Biochemist: The target is the cyclic-phosphate processing Receiver domain-containing protein from unclassified Caudoviricetes: MALSDYVLFLDDEREPAESLEHAEVARNYWEFVEIIEELGIPRHVAFDHDIGDDYYNGKKCAEYLAERFYDQPWDAKHFTYSIHSQNPVGAENIRAFLENMKRHFANE

The starting design is a 70-residue minibinder: SERERLRRLLRVFAREYRELREELGIEEEENPMAARFLAAEDVDEVMAGMSEEQMQRQVDYFKREAQRLA

This is the structural model for those sequences.
């Protein structure tokens, strides 16, 4: 699975800003997985952490995404992300996870 | 292809369902096809015998049950 030219916005309630007006929108973990399995790995993901489920949250989405890069490590170089969560602990957990992921693939 | 997409989804969602059940200590399973996925060492063999319609129904089952349990 290779990077596709689209942005994925993860949020259970909000709409993406105008700068992301053509983004695909995932409202939960299951939609996040379904969109990626249909369209491929997005060029950019805008993450929220709190998306309506304590177990299937934004961190879980980031973990699923990282598994896609183990299958396609070259694509990690071109992947970018942003985080718009109002949960500062959740946002830091996502950021730390994704930065560790990128560090791992940079050493590949 | 739609079949390959469903295979990838089932692999992910069956694993999620198994992990959630383990977290919650649930051992019983009443859906015979789900029980086969939970018992399988290689889920690809289970999926090889399924139609796309059966695969879609199983995707929907795993999503619904994981949402109910979580």
């Amino acid at each position: 699975m290779a990077l596709s030219d689209y942005v994925l916005f993860l949020d259970d309630e909000r709409e993406p800003a105008e700068s992301l007006e053509h983004a695909e929108v995932a409202r939960n973990y299951w939609e996040f997985v379904e969109i990626i399995e249909e369209l491929g790995i997005p060029r950019h993901v805008a993450f929220d952490h709190d998306i309506g489920d304590d177990y299937y949250n934004g961190k879980k989405c980031a973990e699923y995404l990282a598994e896609r890069f183990y299958d396609q490590p070259w694509d990690a170089k071109h992947f970018t992300y942003s985080i718009h969560s109002q949960n500062p602990v959740g946002a830091e957990n996502i950021r730390a996870f994704l930065e560790n992921m990128k560090r791992h693939f940079a050493n590949e | 292809s739609e079949r390959e997409r469903l295979r990838r989804l089932l692999r992910v969602f069956a694993r999620e369902y198994r992990e959630l059940r383990e977290e919650l200590g649930i051992e019983e399973e009443e859906n015979p096809m789900a029980a086969r996925f939970l018992a399988a060492e290689d889920v690809d063999e289970v999926m090889a015998g399924m139609s796309e319609e059966q695969m879609q129904r199983q995707v929907d089952y795993f999503k619904r049950e994981a949402q109910r349990l979580a």

Where do they meet?

Structural biologist: Binder helices 1 and 4 cover an aromatic patch of target Tyr29, Trp30, Tyr55 and Tyr56. Helix 1 also reaches target Val33, Tyr64, Lys60 and glutamates 34, 37, 38 and 67. All structures and outcomes here are model predictions, so experiments might disagree.

Biochemist: Is the effect of Arg5Val, Glu16Val and Asn31Asp on the binder's affinity positive, negative or null?

Structural biologist: Negative, as predicted. In helix 1, Val5 still touches target Glu38, but Val16 cannot keep glutamate's salt bridge to target Lys60 or hydrogen bond to Tyr29. Loop residue 31 makes no lasting contact either way.

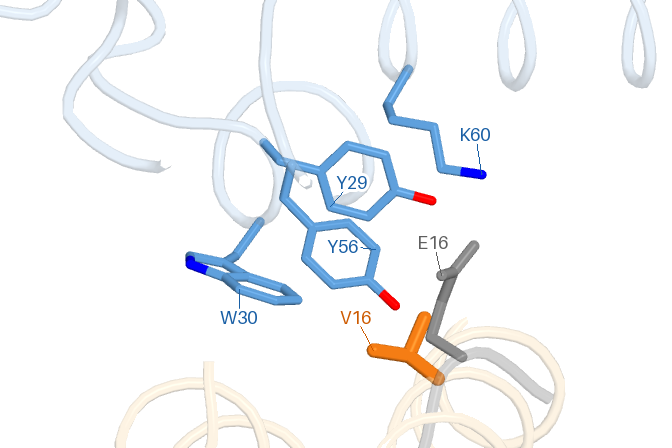
Glu16Val near target Tyr29, Trp30, Tyr56 and Lys60, with the old side chain gray, the new orange and target residues blue. Throughout, dashed lines are the polar contacts of just the one model drawn; only those that persist from model to model count as bonds in the text.

Biochemist: Do Arg15His, Glu16Arg and Leu20Ala make it stick better?

Structural biologist: No, predicted binding is far worse, with no reliable placement. The original residues paired with target Glu67 and Lys60 and rested against Tyr55. Arg16 might repel that lysine, though all three substitutions are suspects.

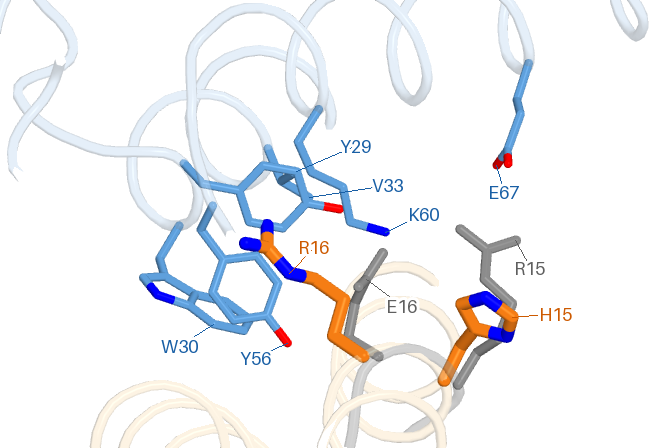
Glu16Arg and Arg15His, overlaid on the earlier pose, near target Lys60 and Glu67.

Biochemist: Suppose Leu9Arg, Lys63Met and Gln67Tyr were introduced. What would happen?

Structural biologist: Binding would probably weaken sharply, and the pose is uncertain. Leu9 lay against target Val33, Glu34 and Glu37, while both helix 4 residues touched target Trp30. Their effects cannot be separated here.

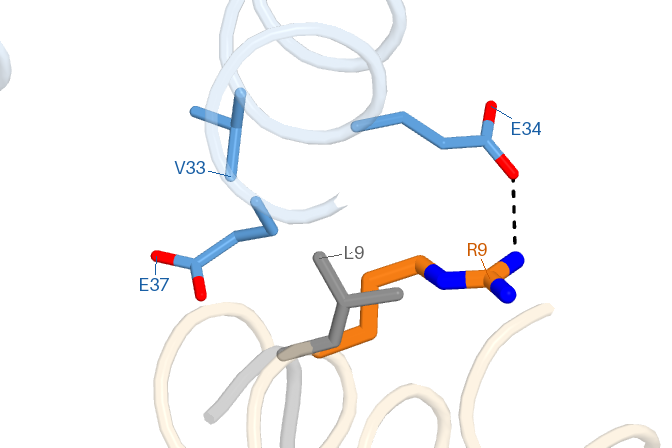
Leu9Arg near target Val33, Glu34 and Glu37.

Biochemist: Which way do Arg8Leu, Glu16Asn and Gln67Asn move affinity?

Structural biologist: Steeply down in the prediction, with no dependable pose. Neutral side chains cannot replace the salt bridges from Arg8 to target Glu37 and Glu16 to target Lys60, which may explain it.

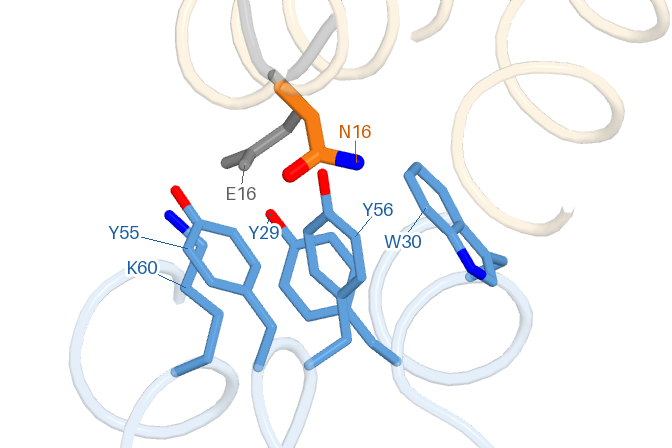
Glu16Asn, overlaid on the earlier pose, near target Tyr29, Trp30 and Lys60.

Biochemist: Does Glu16Val alone improve binding?

Structural biologist: No, it is predicted to worsen it. Valine still touches target Tyr29 and Tyr56, but loses Trp30, the hydrogen bond and the Lys60 salt bridge. I infer that glutamate's reach and charge both help.

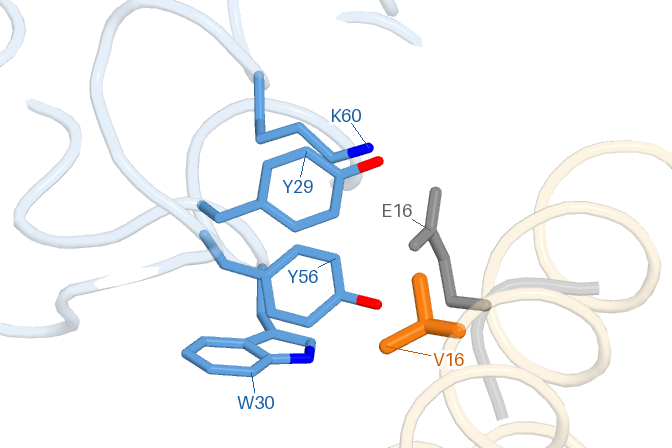
Glu16Val near target Tyr29, Trp30, Tyr56 and Lys60.

Biochemist: Suppose we had Arg8Met, Phe13Ile and Ala66Met?

Structural biologist: Expect much weaker binding, with no trustworthy pose. Arg8's charge is gone, as is the ring that covered target Trp30, Val33 and Glu34. Methionine might also crowd target Trp30 and Tyr56, where Ala66 fitted.

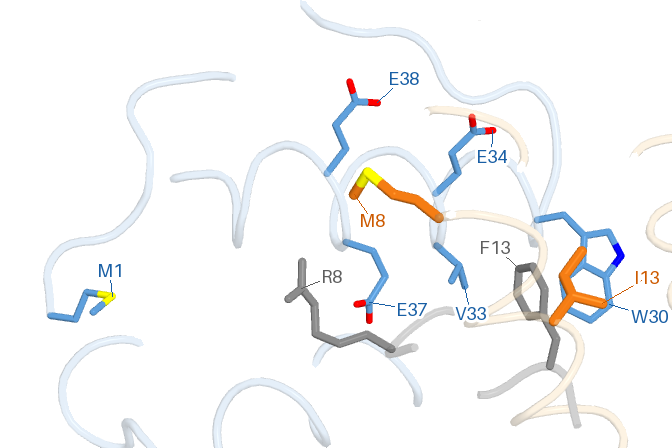
Phe13Ile and Arg8Met near target Trp30, Val33, Glu34 and Glu37.

Biochemist: Is Phe13Pro positive, negative or null?

Structural biologist: About null in the model, although proline usually strains a helix. It keeps only target Trp30. New hydrogen bonds, from Glu16 to target Tyr56 and Gln67 to target Trp30 and Asp53, may compensate. It is not carried forward.

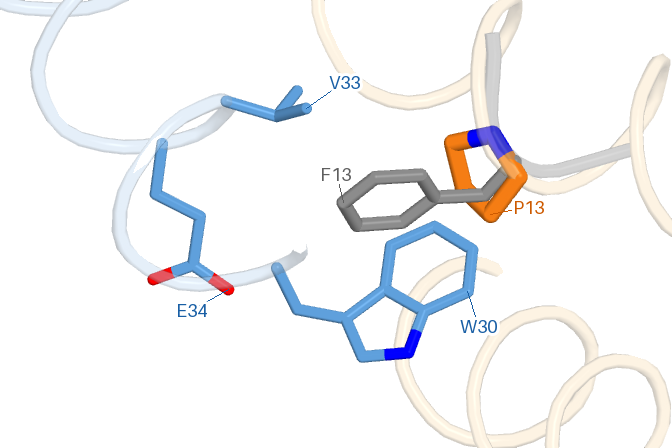
Phe13Pro near target Trp30, Val33 and Glu34.

Biochemist: Do Val12Arg, Met33Glu and Lys63Ala tighten binding?

Structural biologist: No, they are predicted to loosen it. Arg12 stays on target Tyr64 and pairs with Glu67, but binder Arg15 loses that partner. The salt bridges from Lys63 to target Glu34 and Glu16 to target Lys60 also go. Binder position 33, in helix 2, has no lasting contact.

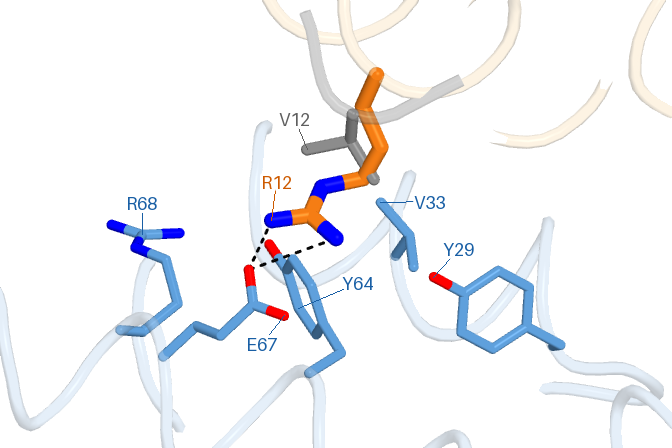
Val12Arg near target Tyr64, Glu67 and Arg68.

Biochemist: What if Phe13Tyr were introduced?

Structural biologist: Binding would probably weaken. The hydroxyl adds polarity, and tyrosine hydrogen-bonds to target Glu34 and the Trp30 backbone, but binder residues 5, 9 and 16 each lose some packing. Perhaps accommodating it disturbs the helix's fit.

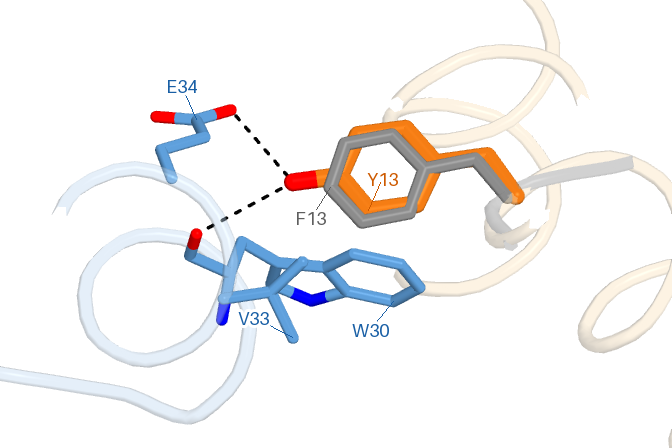
Phe13Tyr near target Trp30, Val33 and Glu34.

Biochemist: What is the effect of Lys63Ala alone?

Structural biologist: Roughly null, computationally. Alanine still touches target Trp30, and the Glu34 salt bridge seems dispensable. So this substitution alone does not explain the decline seen with Val12Arg and Met33Glu. The starting design remains the best design so far.

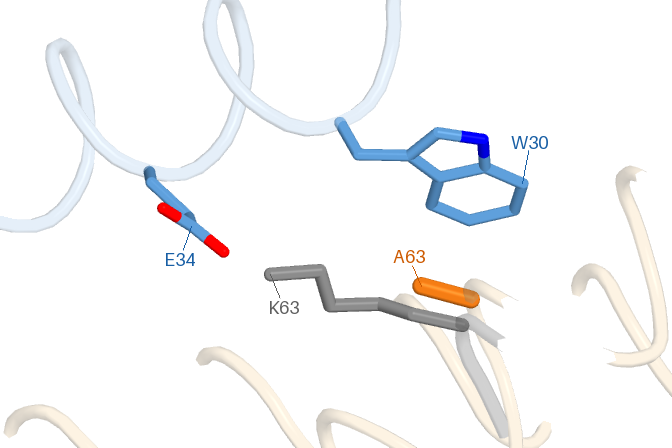
Lys63Ala near target Trp30 and Glu34.

Biochemist: Does Leu9Tyr help it stick?

Structural biologist: No, predicted binding is far worse, and the placement is unreliable. Leucine's space against target Val33, Glu34 and Glu37 may be too tight for a rigid ring.

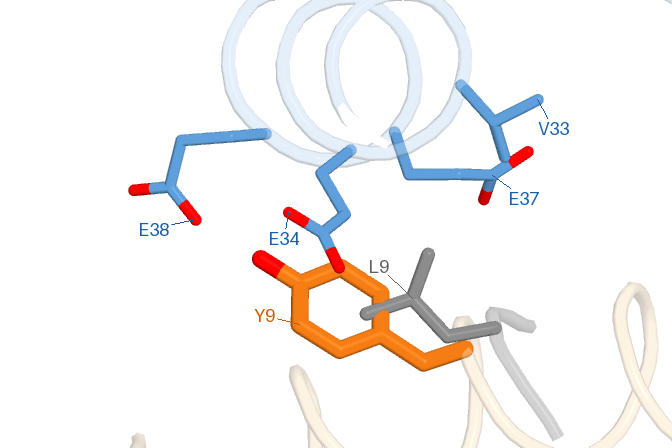
Leu9Tyr near target Val33, Glu34 and Glu37.

Biochemist: Suppose position 13 changed by Phe13Asn?

Structural biologist: Binding would likely fall sharply, with no convincing pose. Since proline is tolerated and tyrosine is not, the patch at target Trp30 and Val33 seems to dislike polar groups more than lost bulk.

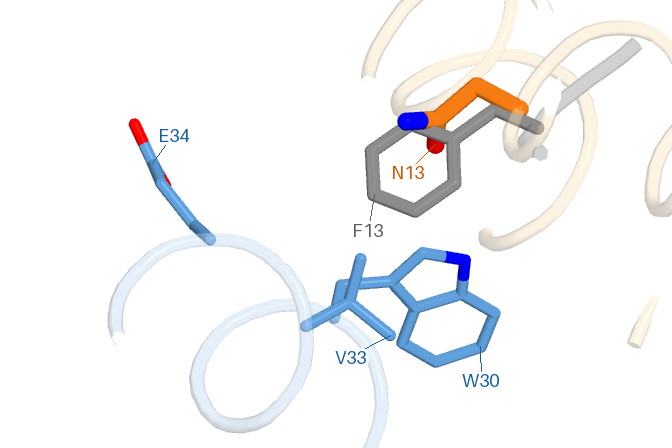
Phe13Asn near target Trp30, Val33 and Glu34.

Biochemist: How do Arg8Tyr, Val12Ala and Phe13Gly affect affinity?

Structural biologist: The predicted effect is strongly negative, and the pose is unresolved. They remove the charge facing target Glu37 and trim side chains touching Tyr64 and Trp30. Glycine may also loosen the helix.

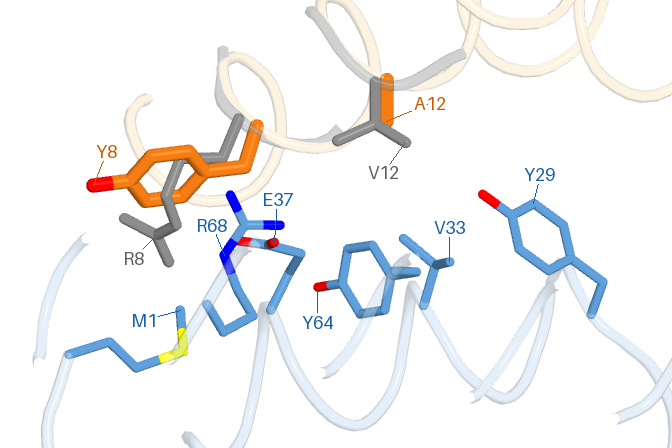
Arg8Tyr and Val12Ala, overlaid on the earlier pose, near target Glu37 and Tyr64.

Biochemist: Do Arg5Val, Val12Glu and Gln58Glu make it bind better?

Structural biologist: Yes, predicted binding improves, making this variant the best design so far. Positions 5 and 12 keep touching target Glu38 and Tyr64, while Glu16's hydrogen bond moves from target Tyr29 to Tyr56. Glu12 sits near like-charged target Glu67, and Glu58 in helix 4 has no lasting contact, so the contacts don't clearly explain the gain.

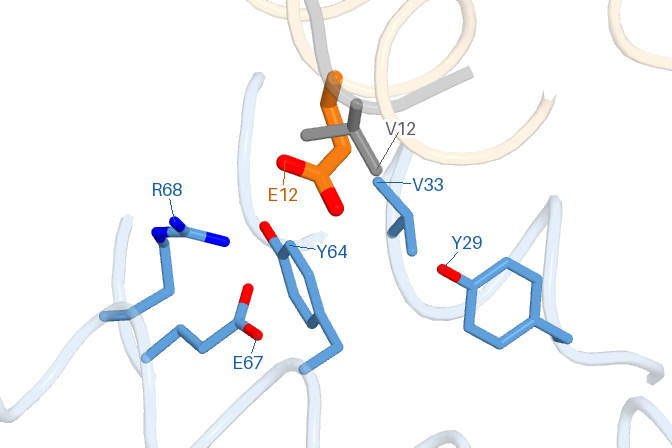
Val12Glu near target Tyr64, Glu67 and Arg68.

Biochemist: Suppose Val5Tyr were added to that?

Structural biologist: Binding would likely improve again, so it is kept. Valine touched target Glu38, whereas tyrosine spans Glu37 too. The broader cover may outweigh Leu9 losing contact with target Val33.

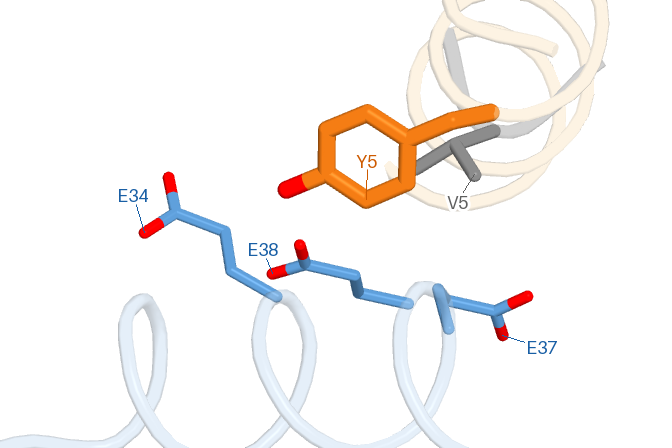
Val5Tyr near target Glu34, Glu37 and Glu38.

Biochemist: From there, are Tyr5Val, Glu16Val and Asn31Asp positive, negative or null?

Structural biologist: Strongly negative, by prediction. Val5 reaches only target Glu37, and Val16 only Tyr56, losing Trp30, the hydrogen bond and the Lys60 salt bridge. Asp31 makes no lasting contact. This fits the single substitutions at 5 and 16.

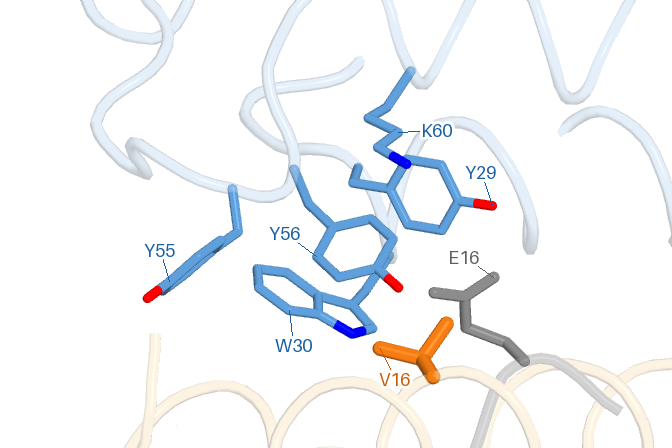
Glu16Val near target Trp30, Tyr56 and Lys60.

Biochemist: Which design comes out best overall?

Structural biologist: The one carrying Arg5Tyr, Val12Glu and Gln58Glu. It has a confidently modelled interface and is predicted to bind far better than the start: SEREYLRRLLREFAREYRELREELGIEEEENPMAARFLAAEDVDEVMAGMSEEQMQREVDYFKREAQRLA

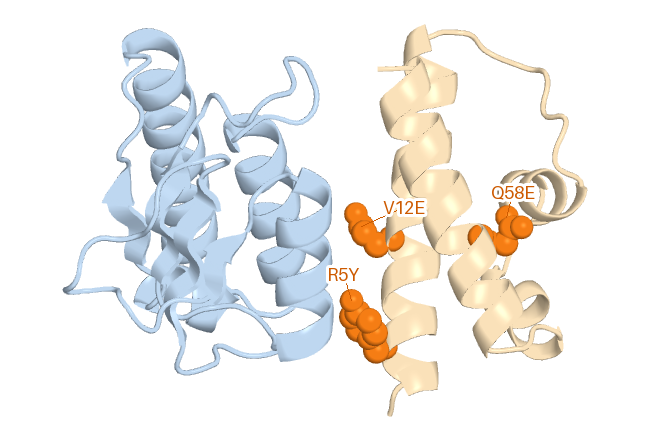
The final complex, target pale blue and binder pale orange, with side chains that differ from the start as orange spheres.

Biochemist: What does this target want from a binder?

Structural biologist: The predictions favor a helix 1 with tyrosine at 5 across target Glu37 and Glu38, leucine at 9, a nonpolar residue such as phenylalanine at 13 on target Trp30, and glutamate at 16 pairing with target Lys60.

The best design also pairs Arg8, Glu12 and Arg15 with target Glu37, Arg68 and Glu67 respectively, though none is tested alone. Helix 4 covers target Trp30, but Lys63's charge appears optional. The predictions argue against tyrosine at 9, polar groups at 13, and giving up the glutamate at 16.